Client: The target is a YhcH/YjgK/YiaL family protein from Bacteroidota, with this sequence: MIIDKVENLDRYALSEDLRAAIKENAKTDTEHFERGKFDIASDDSLFGIRLEYDTKDEGECLWEAHRKYVDVHLILEGEEMVFVNDIQSMKSSKPYVNADDYELFVGEAKDEVVLRKGMFLVLYPNEVHKTSVHHAKPNQVSKVVLKMLALR

The starting binder, a nanobody numbered sequentially from its first residue, is: QVQLQESGGGLVQAGGSLRLSCAASERISSSDIMGWFRQAPGREREFLAQIVWEGDPTYYAESVKDRTTISRDNAKNTVYLEMNNLNADDTGIYFCAAIGVEGRYSPQYTVYWGQGTQVTVSS

The predicted pose of the binder on its target:
Amino acid sequence: MIIDKVENLDRYALSEDLRAAIKENAKTDTEHFERGKFDIASDDSLFGIRLEYDTKDEGECLWEAHRKYVDVHLILEGEEMVFVNDIQSMKSSKPYVNADDYELFVGEAKDEVVLRKGMFLVLYPNEVHKTSVHHAKPNQVSKVVLKMLALR
Amino acid sequence: QVQLQESGGGLVQAGGSLRLSCAASERISSSDIMGWFRQAPGREREFLAQIVWEGDPTYYAESVKDRTTISRDNAKNTVYLEMNNLNADDTGIYFCAAIGVEGRYSPQYTVYWGQGTQVTVSS
């Protein structure tokens, strides 16, 4: 797990394609925000998803992990809590969906972080995470999730 | 929008059993999760059990797993909760929930709650 401000991005050993995608998408204009998947690399090795939602109580949010892609979460507006634990400490609750690259889990948090506007969060396949949880009070989040193939 | 209707609540003697039903107003998607929750007075709603609508993964809260069963009847569009060996701590409002998991690669969730059914355990 990596969490920092986008201005500090160059401190981390990330692929050049991912670094460029983070910098570009951190500038996304939320007034003309078209929700959904968008391509970055022509071979699906790197793409993004634009999301908007209201944050929820922790009990209404689900634990998830991915097998194919590394996640990068970029908050453009709002804030959310993110809970994380290692996959070996979690129990699968819905089997892996290969077409959509997710599996759902139940278990307890090990780490808690607040992801705010101007920050990025990198989550690897072994890191089970619960996102979209409000910190203190409900708010609307505008987010880009970048997906990069974990094994190239 | 799916609507959920719980039934089977009421007064139960300590040591007894409950059997709750939750009927959905429309067909539940194969990828959806159905769950049971309860809320005692003055407490937060707690998870009890869940089931994936198509498939058999079931999961139970540790506190109730030894005496609780969740099941489904796809033809009736209904999910069931059975709980045995009831005690006073089991008193509360029992809610059915449908959790729609939508989206590709980064799933989004929508939780649809039933109205709840009161279960009261007496000695």

Consultant: Structures and binding outcomes alike are computed here; none of them has been measured.

Client: The first round makes the substitution Gly103→Ala, in the binder's CDR3. What does the smallest possible side chain do there?

Consultant: Predicted binding is reduced, so the parent sequence stays as it is. Gly103 only just reaches the target's Asp100. With alanine, the model finds no placement it can trust, so the new contacts cannot be read. Perhaps this stretch of the loop relies on glycine's freedom of shape, which any side chain restricts.

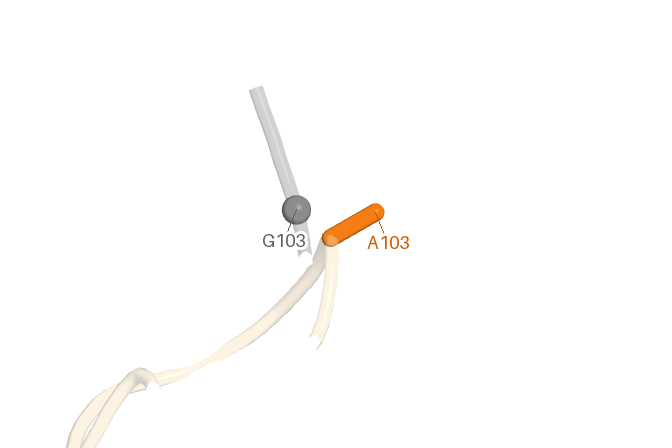
Gly103→Ala laid onto the parent's pose, old residue gray and new one orange; no target residue, which would be blue, is close enough to be drawn. Only one of the repeated predictions is pictured each time, with dashes for its possible hydrogen bonds; the text goes by what most predictions agree on, which may be fewer bonds.

Client: Next door, Arg104→Val. What is the arginine doing before it is replaced?

Consultant: The valine variant is predicted to bind more weakly, and the parent sequence is kept. Arg104 lies against the target's Asp100 and forms a salt bridge with it, positive against negative. Valine has neither charge nor polarity to offer an acidic residue, which may be why it fares badly. Its own contacts are unknown, because the modelled complex is not reliable.

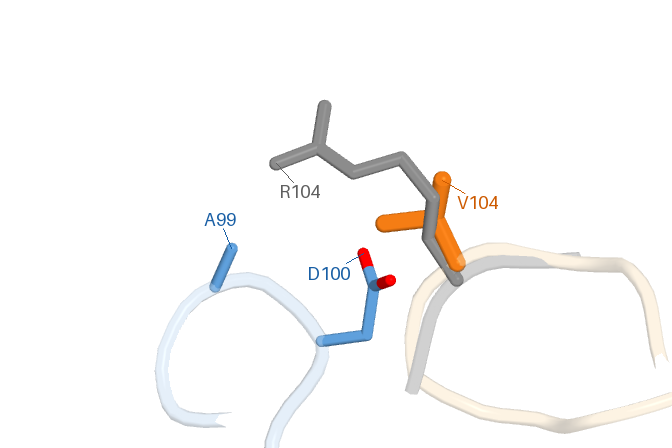
Arg104→Val, with the target's Ala99 and Asp100.

Client: Ser106→Arg puts a long, charged side chain in the middle of CDR3. What surrounds that position?

Consultant: Ser106 sits lightly among five target residues: Ile49, Leu51, Glu64, Val145 and Lys147. Replacing it reduces predicted binding, and the parent sequence is unchanged. The likely difficulty is size, since arginine needs far more room than serine. No dependable pose emerges, so where the arginine would go remains open.

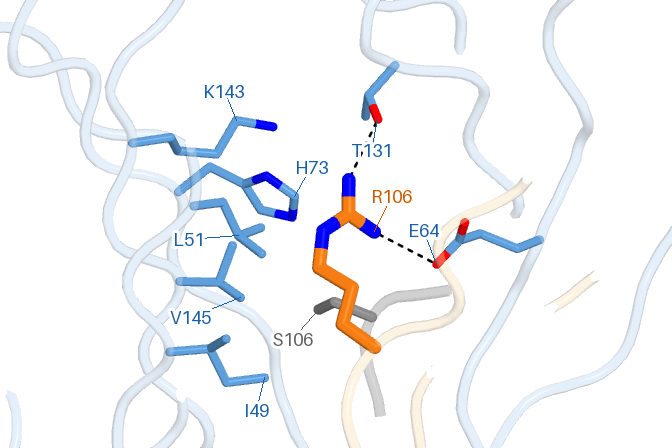
Ser106→Arg, with the target's Ile49, Leu51, Glu64, His73, Thr131, Lys143 and Val145.

Client: Then Tyr105→Gly, which removes a whole aromatic side chain from CDR3. How much does that tyrosine do?

Consultant: Predicted binding drops without it, so the tyrosine remains in the parent sequence. Its side chain rests against the target's Phe47, Tyr69 and Asp101, while its backbone hydrogen-bonds to His66, Lys147 and the backbone of Asp100. Glycine could in principle keep the backbone bonds but has no ring to set beside Phe47 and Tyr69, a plausible reason for the loss. The variant's pose is too uncertain to show which contacts survive.

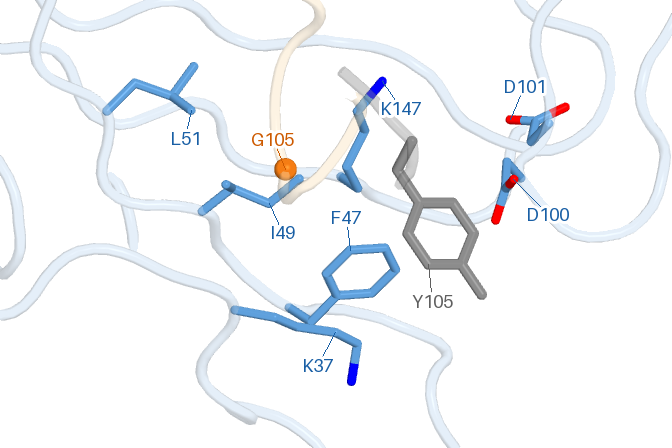
Tyr105→Gly laid onto the parent's pose, with the target's Lys37, Phe47, Ile49, Leu51, Asp100, Asp101 and Lys147.

Client: Back to position 103, now with something bulkier: Gly103→Leu.

Consultant: This too is predicted to bind more weakly than the parent sequence, which carries on with Gly103. Again the model gives no trustworthy complex. Alanine and leucine differ greatly in size, yet neither is favored, which fits the idea that the loop needs glycine itself here.

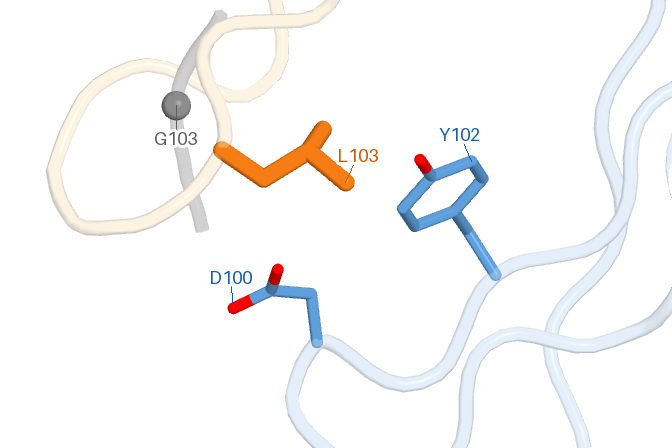
Gly103→Leu, with the target's Asp100 and Tyr102.

Client: Moving to CDR2, Val52→Asn exchanges a nonpolar side chain for a polar one. Does the target notice?

Consultant: It appears to: predicted binding is reduced, and Val52 stays. In the parent sequence this valine makes only slight contact with the target's Ser93. Asparagine replaces a compact, branched side chain with a flat, strongly polar amide, which may suit the spot less well. That is tentative, as the variant's contacts cannot be read with confidence.

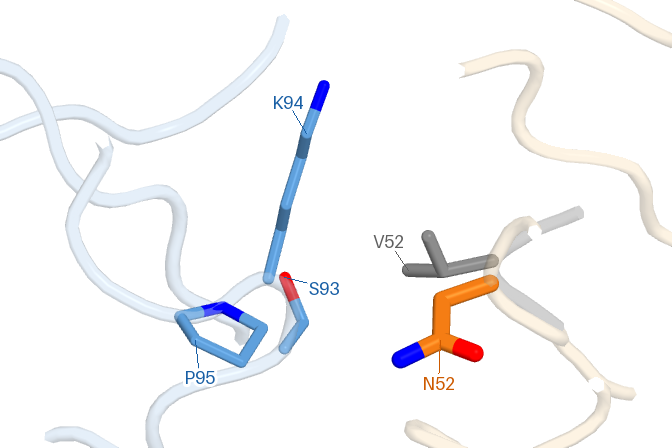
Val52→Asn laid onto the parent's pose, with the target's Ser93, Lys94 and Pro95.

Client: Arg104→Gln returns to the arginine beside Asp100. The charge goes, but the side chain stays long and polar.

Consultant: Predicted binding is essentially unchanged, and the parent sequence keeps its arginine. Gln104 still lies against Asp100, though the salt bridge is gone. Elsewhere, Val111 gains contact with the target's Glu60, while Ser31 loses its backbone hydrogen bond to Lys94, and Tyr59 loses both its contact with Ser92 and its hydrogen bond to that residue's backbone. Polarity at 104 may matter more than positive charge, since glutamine holds level where valine does not.

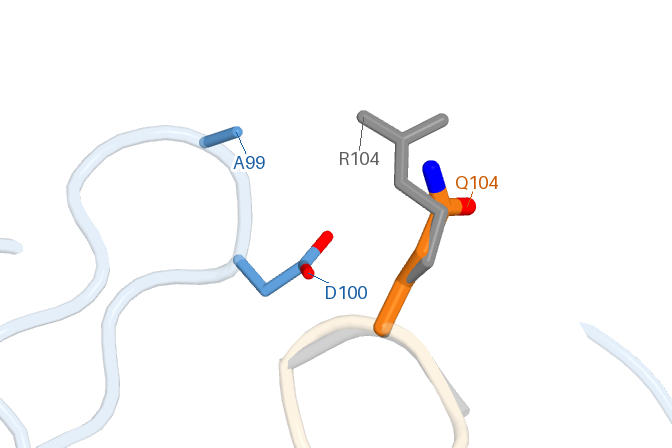
Arg104→Gln, with the target's Ala99 and Asp100.

Client: Gln108→Tyr offers an aromatic ring where CDR3 meets the target's Leu51. Is that a good trade?

Consultant: Not according to the prediction, which has the tyrosine variant binding more weakly; the parent sequence retains Gln108. The glutamine lies along Leu51. A ring might seem welcome beside a leucine, but tyrosine is bulkier and more rigid, and space may be short. The modelled complex is too unsure to confirm that.

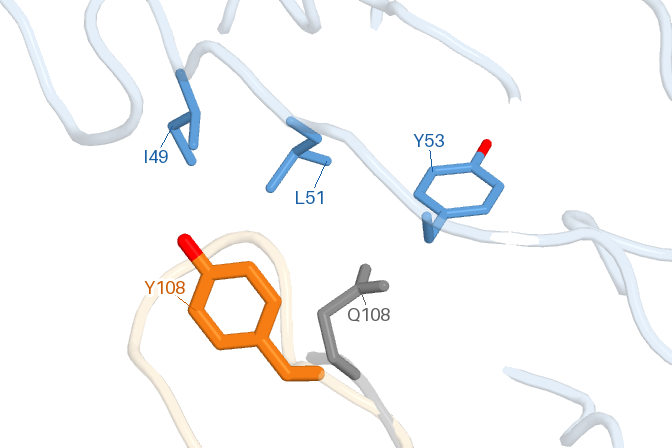
Gln108→Tyr, with the target's Ile49, Leu51 and Tyr53.

Client: Gly55→Thr is in CDR2, at a residue with no steady contact to the target.

Consultant: Predicted binding is improved, and Thr55 enters the parent sequence. The contacts explain little: threonine does not steadily touch the target either. The one recorded gain is at a distance, where the binder's Val111 now meets the target's Glu60. An effect on the shape of CDR2 is possible, but nothing here demonstrates it.

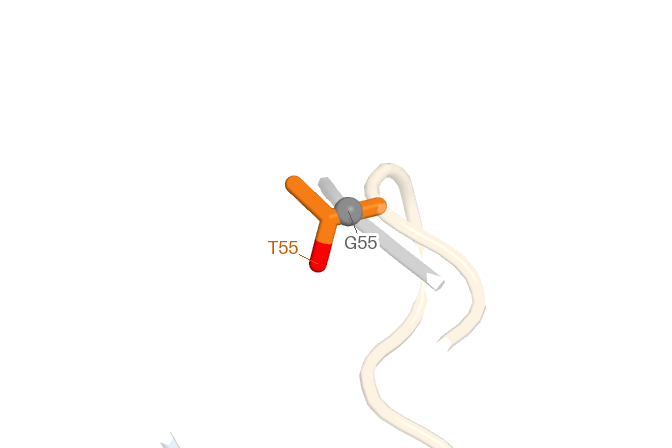
Gly55→Thr; no target residue is close enough to be drawn.

Client: With Thr55 in place, the next substitution is Pro57→Val, two residues along CDR2. Proline makes no steady contact there. Does valine?

Consultant: It does, and the variant is predicted to bind much more tightly, a large gain that carries Val57 into the parent sequence. The valine lies against the target's Lys91 and Ser93. Around it, Thr55 now hydrogen-bonds to the backbone of Ser93, and the framework residues Phe37 and Phe47 meet Glu60 and Gly59. Tyr109 gives up its contact with Leu104. A likely reason is that valine supplies a nonpolar surface that reaches the target where proline's does not.

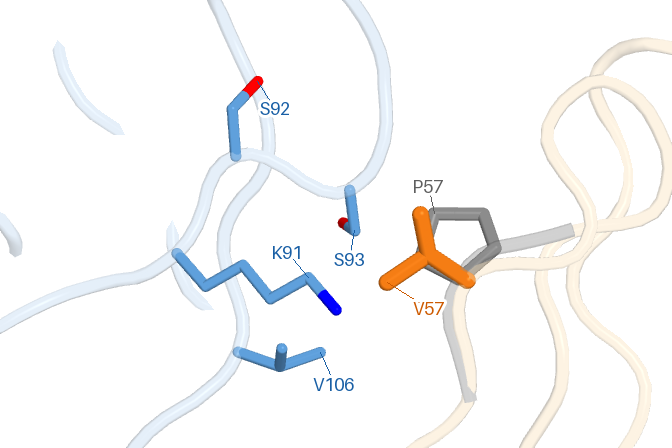
Pro57→Val, the old binder laid onto the new pose, with the target's Lys91, Ser92, Ser93 and Val106.

Client: Pro107→Phe tries a large aromatic side chain in CDR3. What does the proline contribute?

Consultant: Pro107 sits against the target's Glu64 and Tyr102, and phenylalanine keeps no steady contact with either. Predicted binding is reduced, so the parent sequence holds on to proline. Tyr109 picks up contact with Lys56, but Tyr105 loses its backbone hydrogen bonds to His66 and Asp100. The larger ring probably fits poorly and disturbs the neighboring tyrosine.

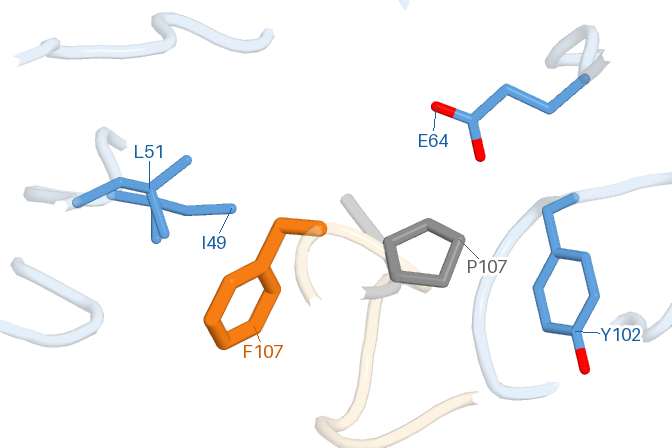
Pro107→Phe, with the target's Ile49, Leu51, Glu64 and Tyr102.

Client: This round pairs two substitutions, Val52→Thr in CDR2 and Ser106→Thr in CDR3. Both positions have been changed before, to other residues.

Consultant: Together they improve predicted binding, and both join the parent sequence. Thr52 keeps valine's contact with Ser93, and Thr106 remains a light neighbor of Ile49, Leu51, Val145 and Lys147, though no longer of Glu64. Val101 gains contact with Leu104, while Arg104 loses its salt bridge with Asp100 and Val111 its contact with Glu60. Both threonines are compact, unlike the arginine tried at 106, which may help them fit. The pair was not separated, so neither can be given the credit.

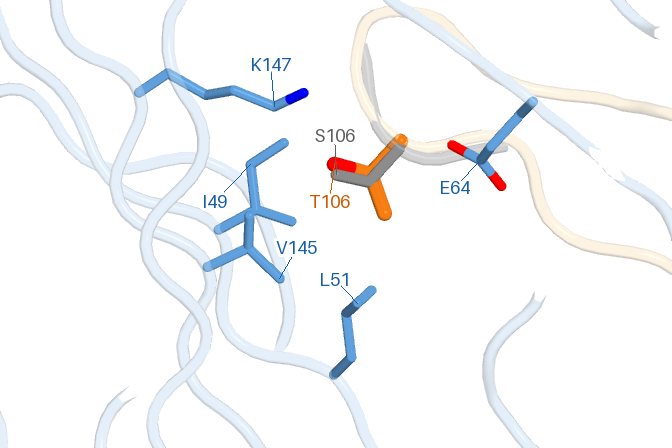
Ser106→Thr, with the target's Ile49, Leu51, Glu64, Val145 and Lys147.

Client: Ser30→Asp places a negative charge in CDR1, with the target's Lys94 in the area. Does it find the lysine?

Consultant: Only faintly. Predicted binding is unchanged, and Ser30 remains in the parent sequence. The serine has no steady contact with the target, and the aspartate merely comes near Lys94 without forming a salt bridge. Opposite charges attract, but this one is probably too loosely placed to add much.

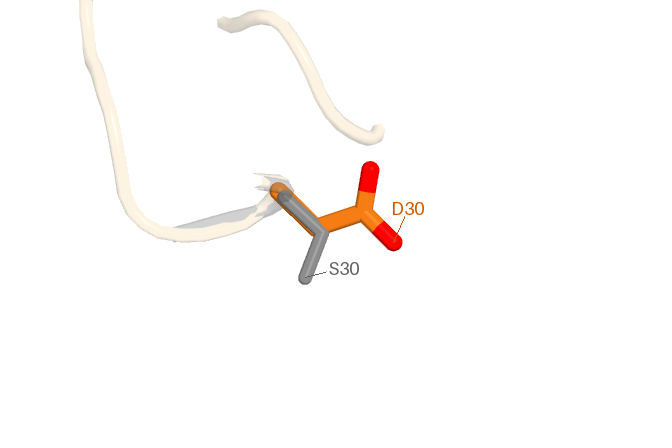
Ser30→Asp; no target residue is close enough to be drawn.

Client: Asp56→Gly removes a charge from CDR2, between Thr55 and Val57. Is that aspartate needed?

Consultant: The prediction shows no clear need for it: binding comes out about level, and the parent sequence keeps Asp56. Neither residue has steady contact with the target, which is consistent with the small effect. The only listed shift is in CDR3, where Thr106 settles more firmly against Leu51.

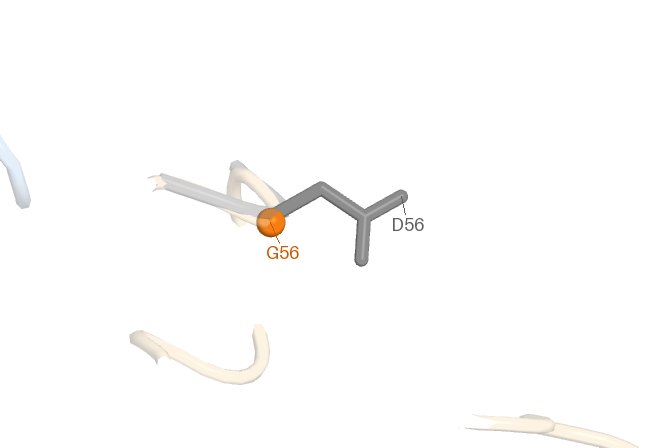
Asp56→Gly; no target residue is close enough to be drawn.

Client: Another pair: Ser31→Asp in CDR1 and Val111→Tyr near the end of CDR3.

Consultant: The double variant is predicted to bind more weakly, so neither substitution is kept, although both make new contacts. Asp31 forms a salt bridge with Lys94, which serine barely reaches. Tyr111 exchanges valine's contact with Lys56 for one with Glu60, including a hydrogen bond to that residue's backbone. Tyr109 also gains Leu104, but Tyr105 loses its backbone hydrogen bond to His66. That loss may count against the pair, yet the contacts do not settle the matter or show which substitution is responsible.

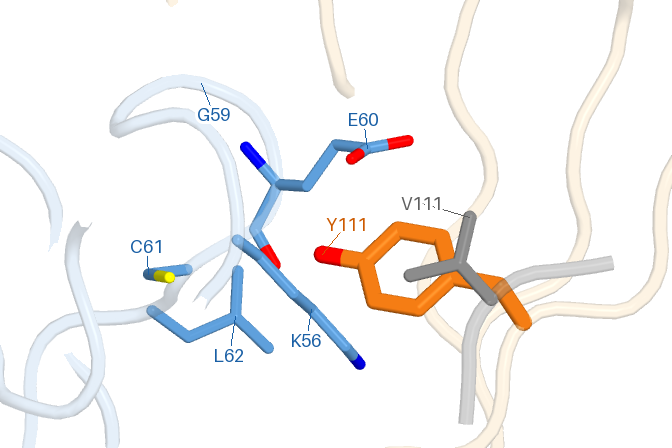
Val111→Tyr, with the target's Lys56, Gly59, Glu60, Cys61 and Leu62.

Client: Arg104→Asp and Tyr109→Ala come together next. One reverses a charge beside Asp100, and the other cuts a tyrosine down to a methyl group.

Consultant: Surprisingly, predicted binding is about the same, and the parent sequence stands. Arg104 there touches Asp100 and hydrogen-bonds to the backbone of Ala99; Asp104 instead brings like charge close to Asp100, normally unfavorable. Ala109 still touches Leu62 and gains a backbone hydrogen bond to Lys56, but the tyrosine's hydrogen bond to Glu64 is gone. Ile99 loses Leu62 while Val101 gains it, Tyr105 meets Asp100, and Val111 meets Glu60. These gains may offset the losses, but the two substitutions cannot be judged separately.

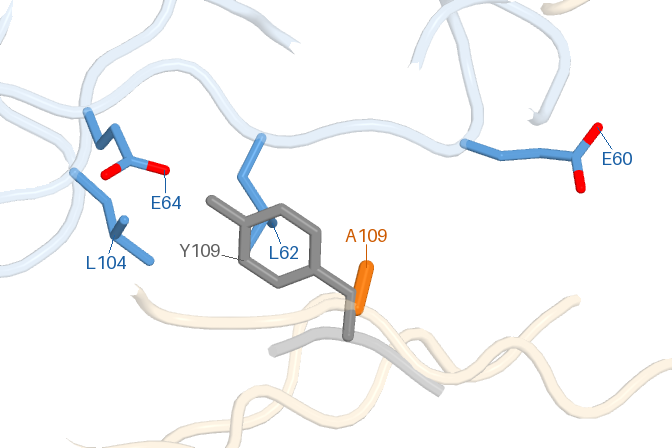
Tyr109→Ala, with the target's Glu60, Leu62, Glu64 and Leu104.

Client: Which sequence is best overall, then?

Consultant: It is the parent sequence as it now stands, carrying Val52→Thr, Gly55→Thr, Pro57→Val and Ser106→Thr, and it is predicted to bind much more tightly than the starting binder: QVQLQESGGGLVQAGGSLRLSCAASERISSSDIMGWFRQAPGREREFLAQITWETDVTYYAESVKDRTTISRDNAKNTVYLEMNNLNADDTGIYFCAAIGVEGRYTPQYTVYWGQGTQVTVSS

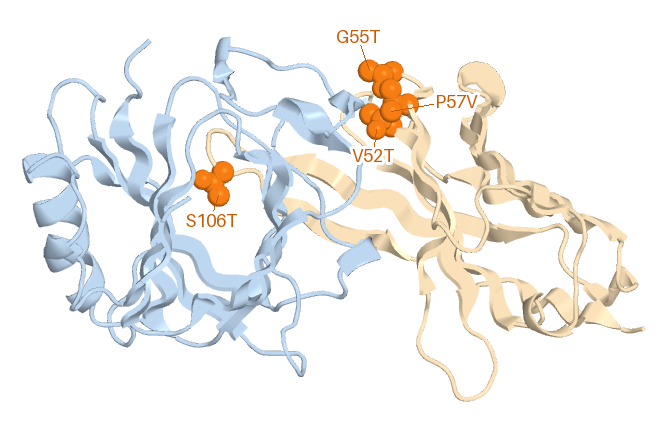
The whole complex, target pale blue and binder pale orange, with the side chains that differ from the start as orange spheres.

Client: What does this target want from a binder?

Consultant: The predictions favor an aromatic residue at 105, where Tyr105 meets Lys37, Phe47, Tyr69 and Asp101 and its backbone bonds to His66, Asp100 and Lys147. Only glycine was tried in its place, so other rings remain untested. Beside it, compact residues are favored: proline at 107, against Glu64 and Tyr102, and serine or threonine at 106, with the threonine evidence tied to Val52→Thr. Gln108 is preferred to tyrosine.

In CDR2, the clearest lesson is a small nonpolar side chain at 57, where valine covers Lys91 and Ser93. Threonine is favored at 55, where it bonds to the backbone of Ser93 in the best design. At 52, valine or threonine looks better than asparagine, though threonine was tested only with its partner at 106. Glu54, never varied, forms a salt bridge with Lys94.

Position 104 seems to want polarity more than a particular charge: arginine and glutamine come out level, valine falls behind, and aspartate holds level only alongside Tyr109→Ala. That same pairing suggests Tyr109, which meets Leu62 and Glu64, may be replaceable, without proving it.

What to avoid is any side chain at 103, and bulk at 106, 107 or 108. A new salt bridge or hydrogen bond is no guarantee either: Ser31→Asp with Val111→Tyr gains both and is still predicted to bind more weakly.